The target is the plasmid stabilization system protein ParE from Flavobacteriaceae.

Target sequence: MKYTVKFEEGTLDNFLDAIAYYEKISNNLSDRFKNEFWAKIDTIKERPLHYQIRYKGIRVPHTKIFPFGIHFIVDGTTIRVLKILHHKQYYK

Starting minibinder sequence: SKEEIIEKIEETIDKIEMTADTIELVLNADKDDYSEEERKRDLNALKEHMKFKIKELKKLLKELKEQ

Structure prediction before any mutation:
């Protein structure tokens, strides 16, 4: 089954905020974050149902080096990304 | 206002925590993911960023005292 990914309202702002944060420190960190994020999105697209539901139907895999949770649900063949949060922001 | 300064202080503390977490991750990153030259460069940038954020926090505390 082929899945498509949609970013819900505000989630791209989460991503852009993280990029801006790392970019202020170093372009290398920003580039590594971007690459790791999109690689994780590709992995999620391949097998979204392999991630356990954490709460309310939401699954939260993390990027490897950068501890960001990608909060998503599966809606038919659409993966809806709801939030992209650093683990310190998890409970906000 | 006082409330606005307090919010900025809280945001600055959050950024300090994120920077500290990032330092730990860069220190522990696998050699296959990070060359030693890249690791040293990014750790130095993170260290300088931390110093800058601490200086910013001190300024906010002075502003709060002046309210």
């Amino acid at each position: 089954m082929k899945y498509t990914v949609k970013f819900e309202e505000g989630t791209l702002d989460n991503f852009l905020d993280a990029i801006a944060y790392y970019e202020k420190i170093s372009n290398n960190l920003s580039d590594r974050f971007k690459n790791e994020f999109w690689a994780k999105i590709d992995t999620i697209k391949e097998r979204p149902l392999h991630y356990q539901i954490r709460y309310k139907g939401i699954r939260v895999p993390h990027t490897k080096i950068f501890p960001f949770g990608i909060h998503f649900i599966v809606d038919g063949t659409t993966i809806r990304v709801l939030k992209i949060l650093h683990h310190k922001q998890y409970y906000k | 206002s006082k409330e606005e300064i307090i919010e900025k202080i809280e945001e600055t503390i959050d950024k300090i925590e994120m920077t500290a977490d990032t330092i730990e991750l860069v220190l522990n990153a696998d050699k296959d993911d990070y060359s030693e030259e890249e690791r040293k460069r990014d750790l130095n940038a993170l260290k300088e960023h931390m110093k800058f954020k601490i200086k910013e926090l001190k300024k906010l505390l002075k502003e709060l005292k002046e309210q």

All structures and changes in binding described here are predicted, not measured.

## Mutant 1: position 18

Once the binder's methionine 18 is mutated to leucine, binding is expected to increase greatly over the starting design. On the first helix, Met18 rests against the target's Tyr21 and His86. Leucine keeps both and also reaches Pro67 and Phe68, suggesting that its branched side chain fits this ring-lined patch better. Nearby, binder Thr22 gains a hydrogen bond to target Tyr22. This mutant becomes the incumbent, the design on which further mutations are made.

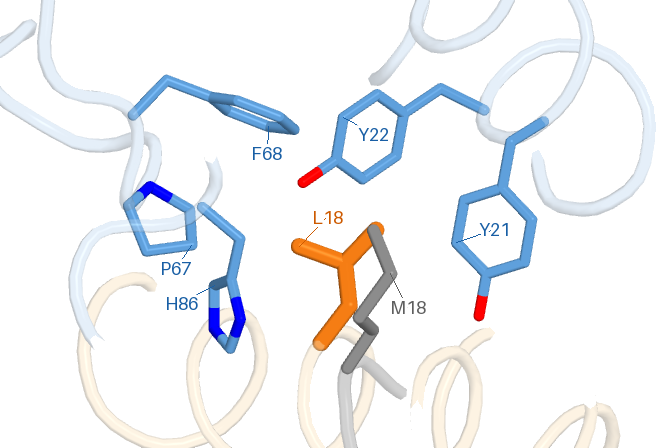
Methionine 18 (gray) to leucine (orange), with target Tyr21, Tyr22, Pro67, Phe68 and His86 in blue. Dashes in these pictures mark polar contacts in a single prediction; the discussion ignores those that don't recur across predictions.

## Mutant 2: position 49

For histidine 49 to phenylalanine, the prediction is that binding worsens. Either ring, projecting from the binder's second helix, lies against target Tyr21 and Ile25, and binder Thr19 even gains a backbone hydrogen bond to that tyrosine. The contacts do not explain the decline, and His49 stays.

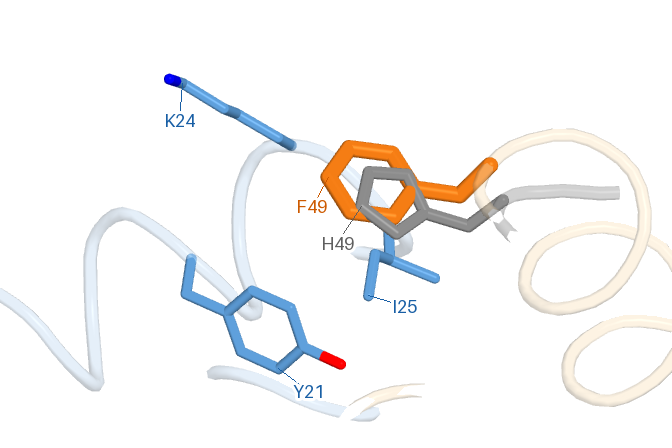
Histidine 49 to phenylalanine, with target Tyr21, Lys24 and Ile25.

## Mutant 3: position 7

Glutamate 7 to aspartate seems neutral for predicted binding. The mutation shortens the side chain while keeping its charge, and neither version makes lasting contact with ParE. The incumbent stands.

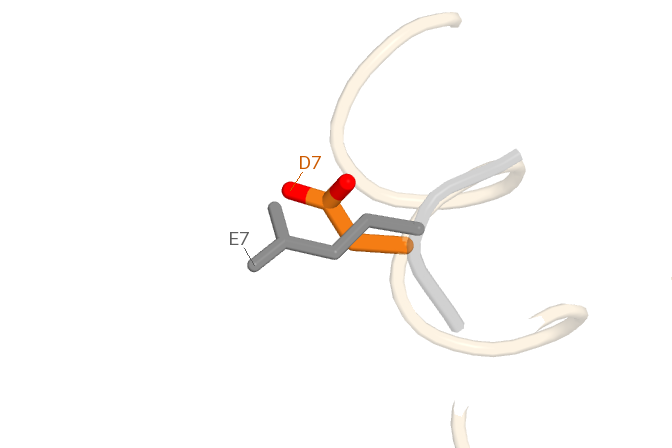
Glutamate 7 to aspartate, with no target residue near enough to draw.

## Mutant 4: positions 18, 34 and 46

With leucine 18 to glycine, tyrosine 34 to glutamine and leucine 46 to phenylalanine, binding is expected to fall far below the incumbent's. The mutant cannot be placed reliably on the target, so only the old contacts offer clues. Leu18 fills the patch around target Phe68, Tyr34 leans on target Arg32 and Ile65, and Leu46 meets target Ile25 and Leu29. Glycine removes a side chain, glutamine gives up an aromatic ring and phenylalanine adds bulk. Any could be responsible, and none is kept.

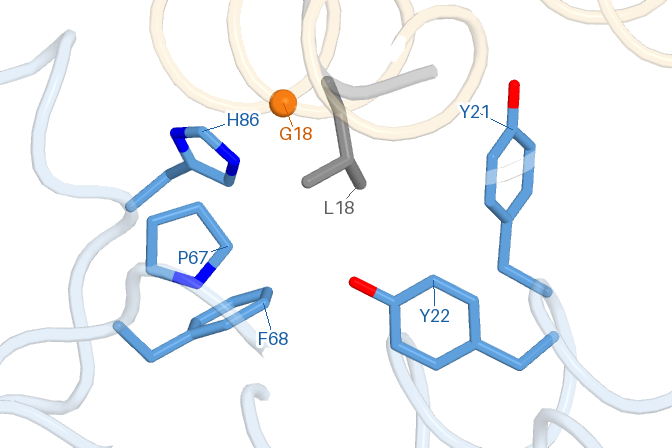
Leucine 18 to glycine, with target Tyr21, Tyr22, Pro67, Phe68 and His86.

## Mutant 5: positions 14, 15 and 17

Here the mutations are aspartate 14 to tyrosine, lysine 15 to glutamate and glutamate 17 to glycine: predicted binding holds. Tyr14 finds new packing against target His86 and Gln89, while position 17 still only grazes His86. Position 15 keeps its packing and backbone hydrogen bond with target Tyr21 despite the charge reversal, so these contacts apparently need no positive charge. Without a net gain, the incumbent remains.

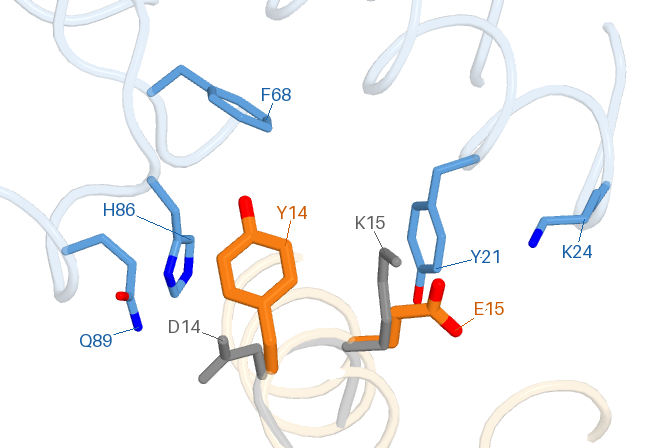
Aspartate 14 to tyrosine and lysine 15 to glutamate, with target Tyr21, Lys24, Phe68, His86 and Gln89.

## Mutant 6: positions 14 and 46

Pairing aspartate 14 to leucine with leucine 46 to alanine seems to hurt modelled binding badly. Leu14 merely brushes target Lys92. Ala46 loses target Leu29 and scarcely reaches Ile25, and binder Leu18 slips off target Pro67 and Phe68. Lost hydrophobic bulk at position 46 is a plausible cause, though the pair does not isolate it. Both mutations are dropped.

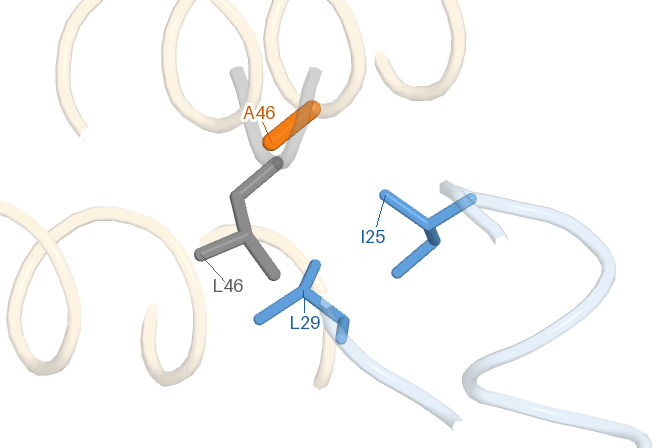
Leucine 46 to alanine, with target Ile25 and Leu29.

## Mutant 7: positions 25, 47 and 49

Once leucine 25 to asparagine, lysine 47 to arginine and histidine 49 to phenylalanine are combined, binding is expected to increase. Leu25 lies against the target loop of Ile65, Phe66 and Pro67. Asn25 still touches Ile65 and adds a hydrogen bond to its backbone, something a hydrocarbon side chain cannot do. Arg47 has no stable partner on ParE, while Phe49 meets target Lys24 as well as Tyr21 and Ile25.

Since Phe49 alone was unfavorable, the asparagine's bond is a tempting explanation, but the mutations may depend on one another. All three pass into the new incumbent.

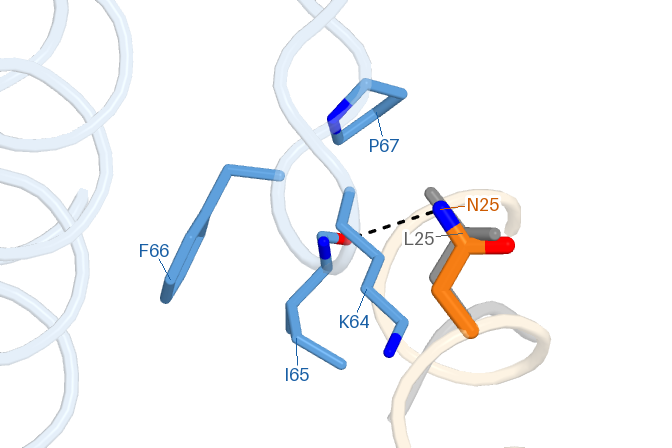
Leucine 25 to asparagine, with target Lys64, Ile65, Phe66 and Pro67.

## Mutant 8: positions 15, 21 and 29

For lysine 15 to methionine, aspartate 21 to phenylalanine and alanine 29 to leucine, the computed consequence is much weaker binding. Met15 still touches target Tyr21 but loses the backbone hydrogen bond. Phe21 sits against target Pro67 and His87, giving up the aspartate's hydrogen bond to His86, and Leu29 settles against target Lys64 and Ile65. The added hydrophobic contact may not repay the lost polar bonds. The incumbent is retained.

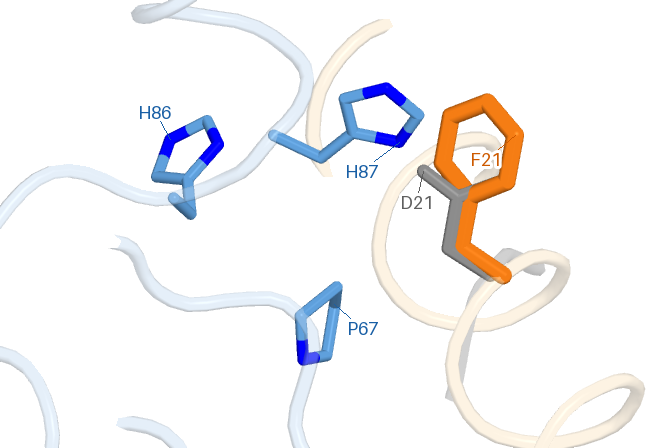
Aspartate 21 to phenylalanine, with target Pro67, His86 and His87.

## Mutant 9: positions 19, 25 and 45

Together, threonine 19 to alanine, asparagine 25 to leucine and alanine 45 to valine appear to damage predicted binding severely. No trustworthy arrangement of the complex emerges. In the incumbent, Thr19 hydrogen-bonds to target Tyr21 and Asn25 to the backbone of target Ile65, and neither replacement has a polar side chain. Valine might also crowd target Ile25 and Ser26, which Ala45 just skims. Earlier designs tolerate Leu25, so that reversal alone is an unlikely explanation. Nothing is carried forward.

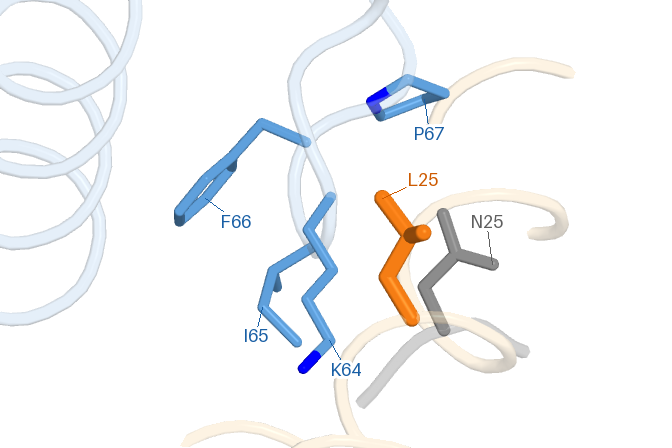
Asparagine 25 to leucine, laid onto the earlier design's pose, with target Lys64, Ile65, Phe66 and Pro67.

## Mutant 10: position 7

When glutamate 7 to aspartate is tried on the present incumbent, binding is expected to stay level. As before, neither acid engages the target, and Glu7 remains.

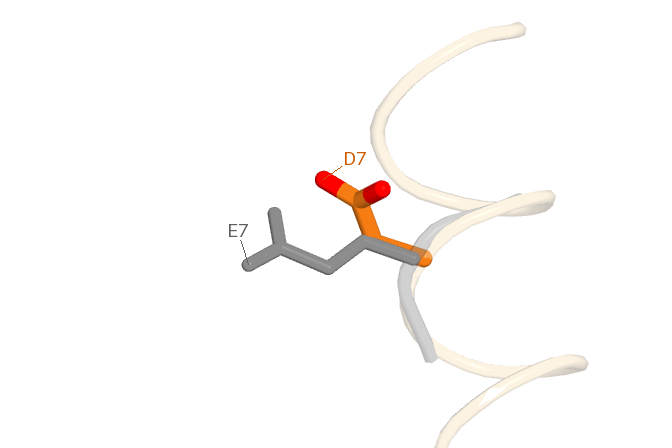
Glutamate 7 to aspartate, with no target residue within drawing range.

## Mutant 11: position 31

The mutation here is lysine 31 to aspartate, and computed binding holds. This binder loop residue has no persistent contact with ParE in either form, which may be why reversing its charge matters so little. Lys31 is kept.

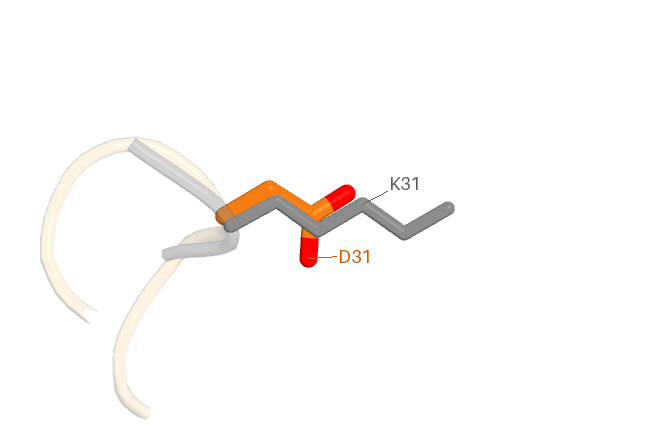
Lysine 31 to aspartate, with no target residue close enough to show.

## Mutant 12: positions 44 and 52

Asparagine 44 to aspartate with phenylalanine 52 to glutamate looks neutral for predicted binding. Both add negative charge to the binder's second helix, at positions that form no regular target contact before or after. Neither is adopted.

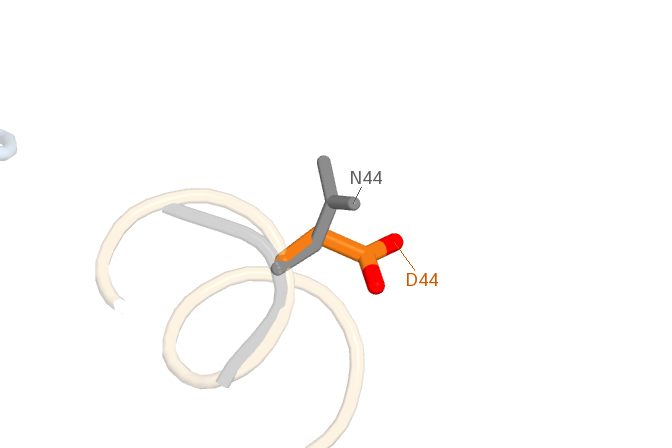
Asparagine 44 to aspartate, with no target residue near enough to appear.

## Mutant 13: positions 18, 22 and 25

With leucine 18 to glutamine, threonine 22 to tryptophan and asparagine 25 to tyrosine, binding is expected to decrease sharply. The mutant's placement is too uncertain to give contacts. Glutamine would bring a polar amide into Leu18's largely hydrophobic patch. Thr22 hydrogen-bonds to target Tyr22 and nestles against Phe66, while Asn25 bonds to the target's backbone at Ile65, so large rings may overfill both sites. The incumbent is unchanged.

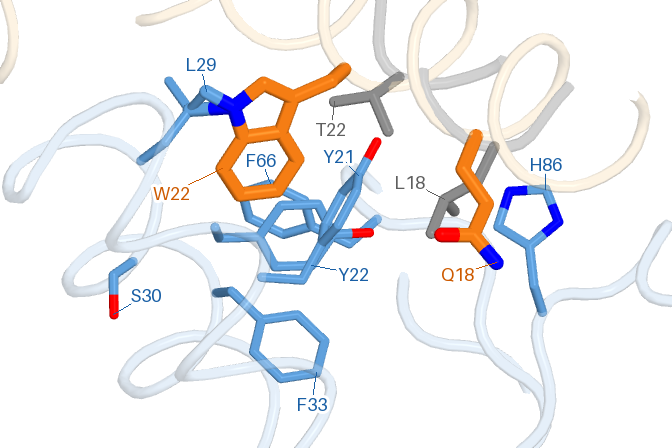
Threonine 22 to tryptophan and leucine 18 to glutamine, with target Tyr21, Tyr22, Leu29, Ser30, Phe33, Phe66 and His86.

## Mutant 14: positions 26, 34 and 45

For valine 26 to aspartate, tyrosine 34 to glutamine and alanine 45 to valine, the prediction is that binding worsens greatly. Again there is no dependable model of the complex. Aspartate puts a charge where Val26 lightly touches target Ile65, and glutamine removes the ring resting on target Arg32 and Ile65. Gln34 and Val45 each recur from another poorly faring mutant, which casts suspicion on both without isolating either. The set is discarded.

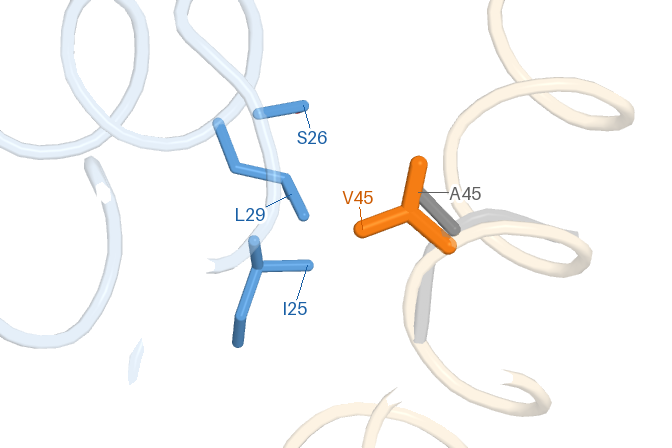
Alanine 45 to valine, laid onto the earlier design's pose, with target Ile25, Ser26 and Leu29.

## Mutant 15: positions 27 and 44

Leucine 27 to glutamate plus asparagine 44 to aspartate seems to help modelled binding. Neither position touches ParE consistently, before or after, and binder Phe49 loses its packing against target Lys24, so the contacts do not account for the gain. Extra negative charge might suit a site rich in basic residues, yet Asp44 alongside Glu52 brought no benefit, so charge alone is an incomplete answer. Both mutations join the incumbent.

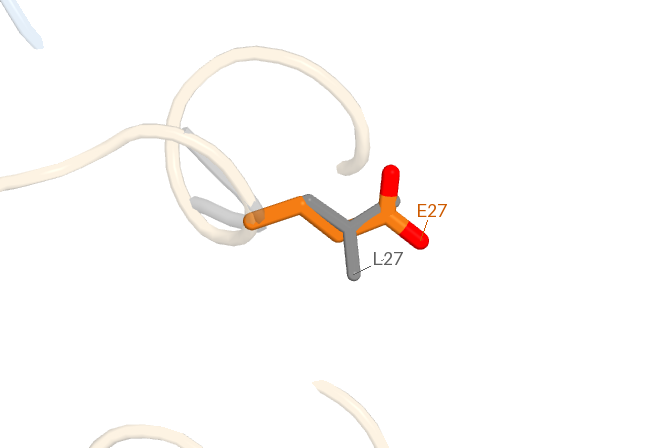
Leucine 27 to glutamate, with no target residue close enough to draw.

## Mutant 16: position 38

Once glutamate 38 is mutated to serine, binding is expected to stay level with the incumbent. Glu38 forms a salt bridge with target Arg32, which serine hardly reaches. The bridge appears dispensable, perhaps because other binder residues also engage that arginine. Glu38 stays.

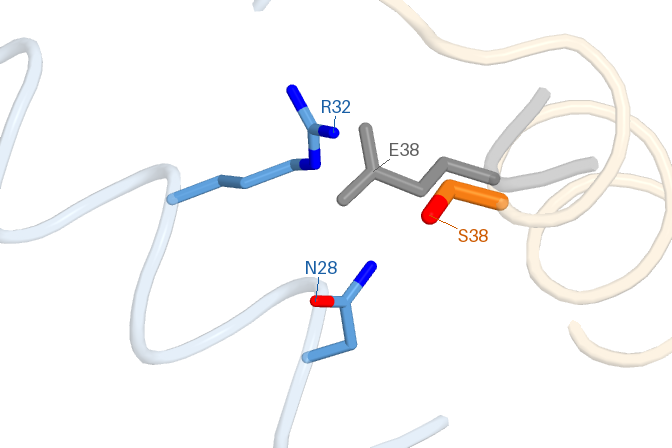
Glutamate 38 to serine, with target Asn28 and Arg32.

## The resulting design

Mutant 15 is the best overall and is predicted to bind far better than the starting design, with a confidently modelled interface. It carries methionine 18 to leucine, leucine 25 to asparagine, leucine 27 to glutamate, asparagine 44 to aspartate, lysine 47 to arginine and histidine 49 to phenylalanine.

Final sequence: SKEEIIEKIEETIDKIELTADTIENVENADKDDYSEEERKRDLDALREFMKFKIKELKKLLKELKEQ

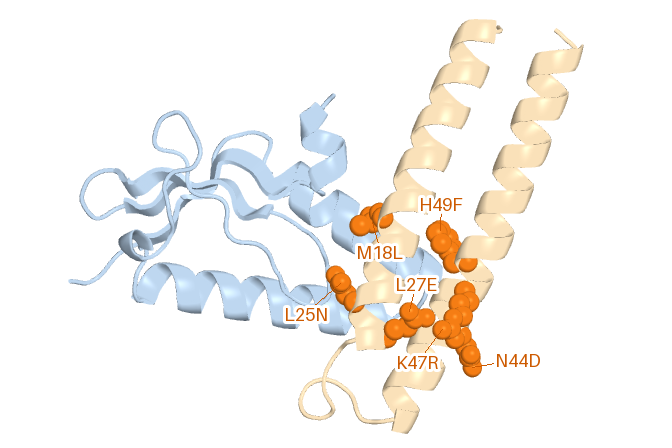
The final complex, with the target in pale blue, the binder in pale orange and side chains that differ from the start as orange spheres.

## What ParE wants from a binder

The predictions favor a medium-sized hydrophobic side chain on each helix: leucine at position 18, against target Tyr21, Pro67, Phe68 and His86, and leucine at 46, against target Ile25 and Leu29. Leu18 is the only gain traced to a single mutation. Binder Tyr34 adds aromatic packing on target Arg32 and Ile65, and Phe49 on target Tyr21 and Ile25, although Phe49 is unfavorable when introduced alone.

Around these, the favored designs use compact polar side chains. Binder Thr19 hydrogen-bonds to target Tyr21, Thr22 to target Tyr22, and Asn25 to the backbone of target Lys64 and Ile65. Binder Asp21 bonds to target His86 and pairs with Lys88. Further acids at binder positions 14, 33, 38 and 42 meet target Lys92, Lys64 and Arg32, though those at 14 and 38 appear replaceable.

The predictions disfavor combinations that shrink or enlarge Leu46, strip Leu18 or make it polar, remove the Tyr34 ring, put valine at 45, or trade the small hydrogen-bonding residues for hydrophobic or bulky ones. These warnings come from grouped mutations, so each residue's share is uncertain. Changes away from the interface are mostly neutral, with Glu27 and Asp44 together the favorable exception.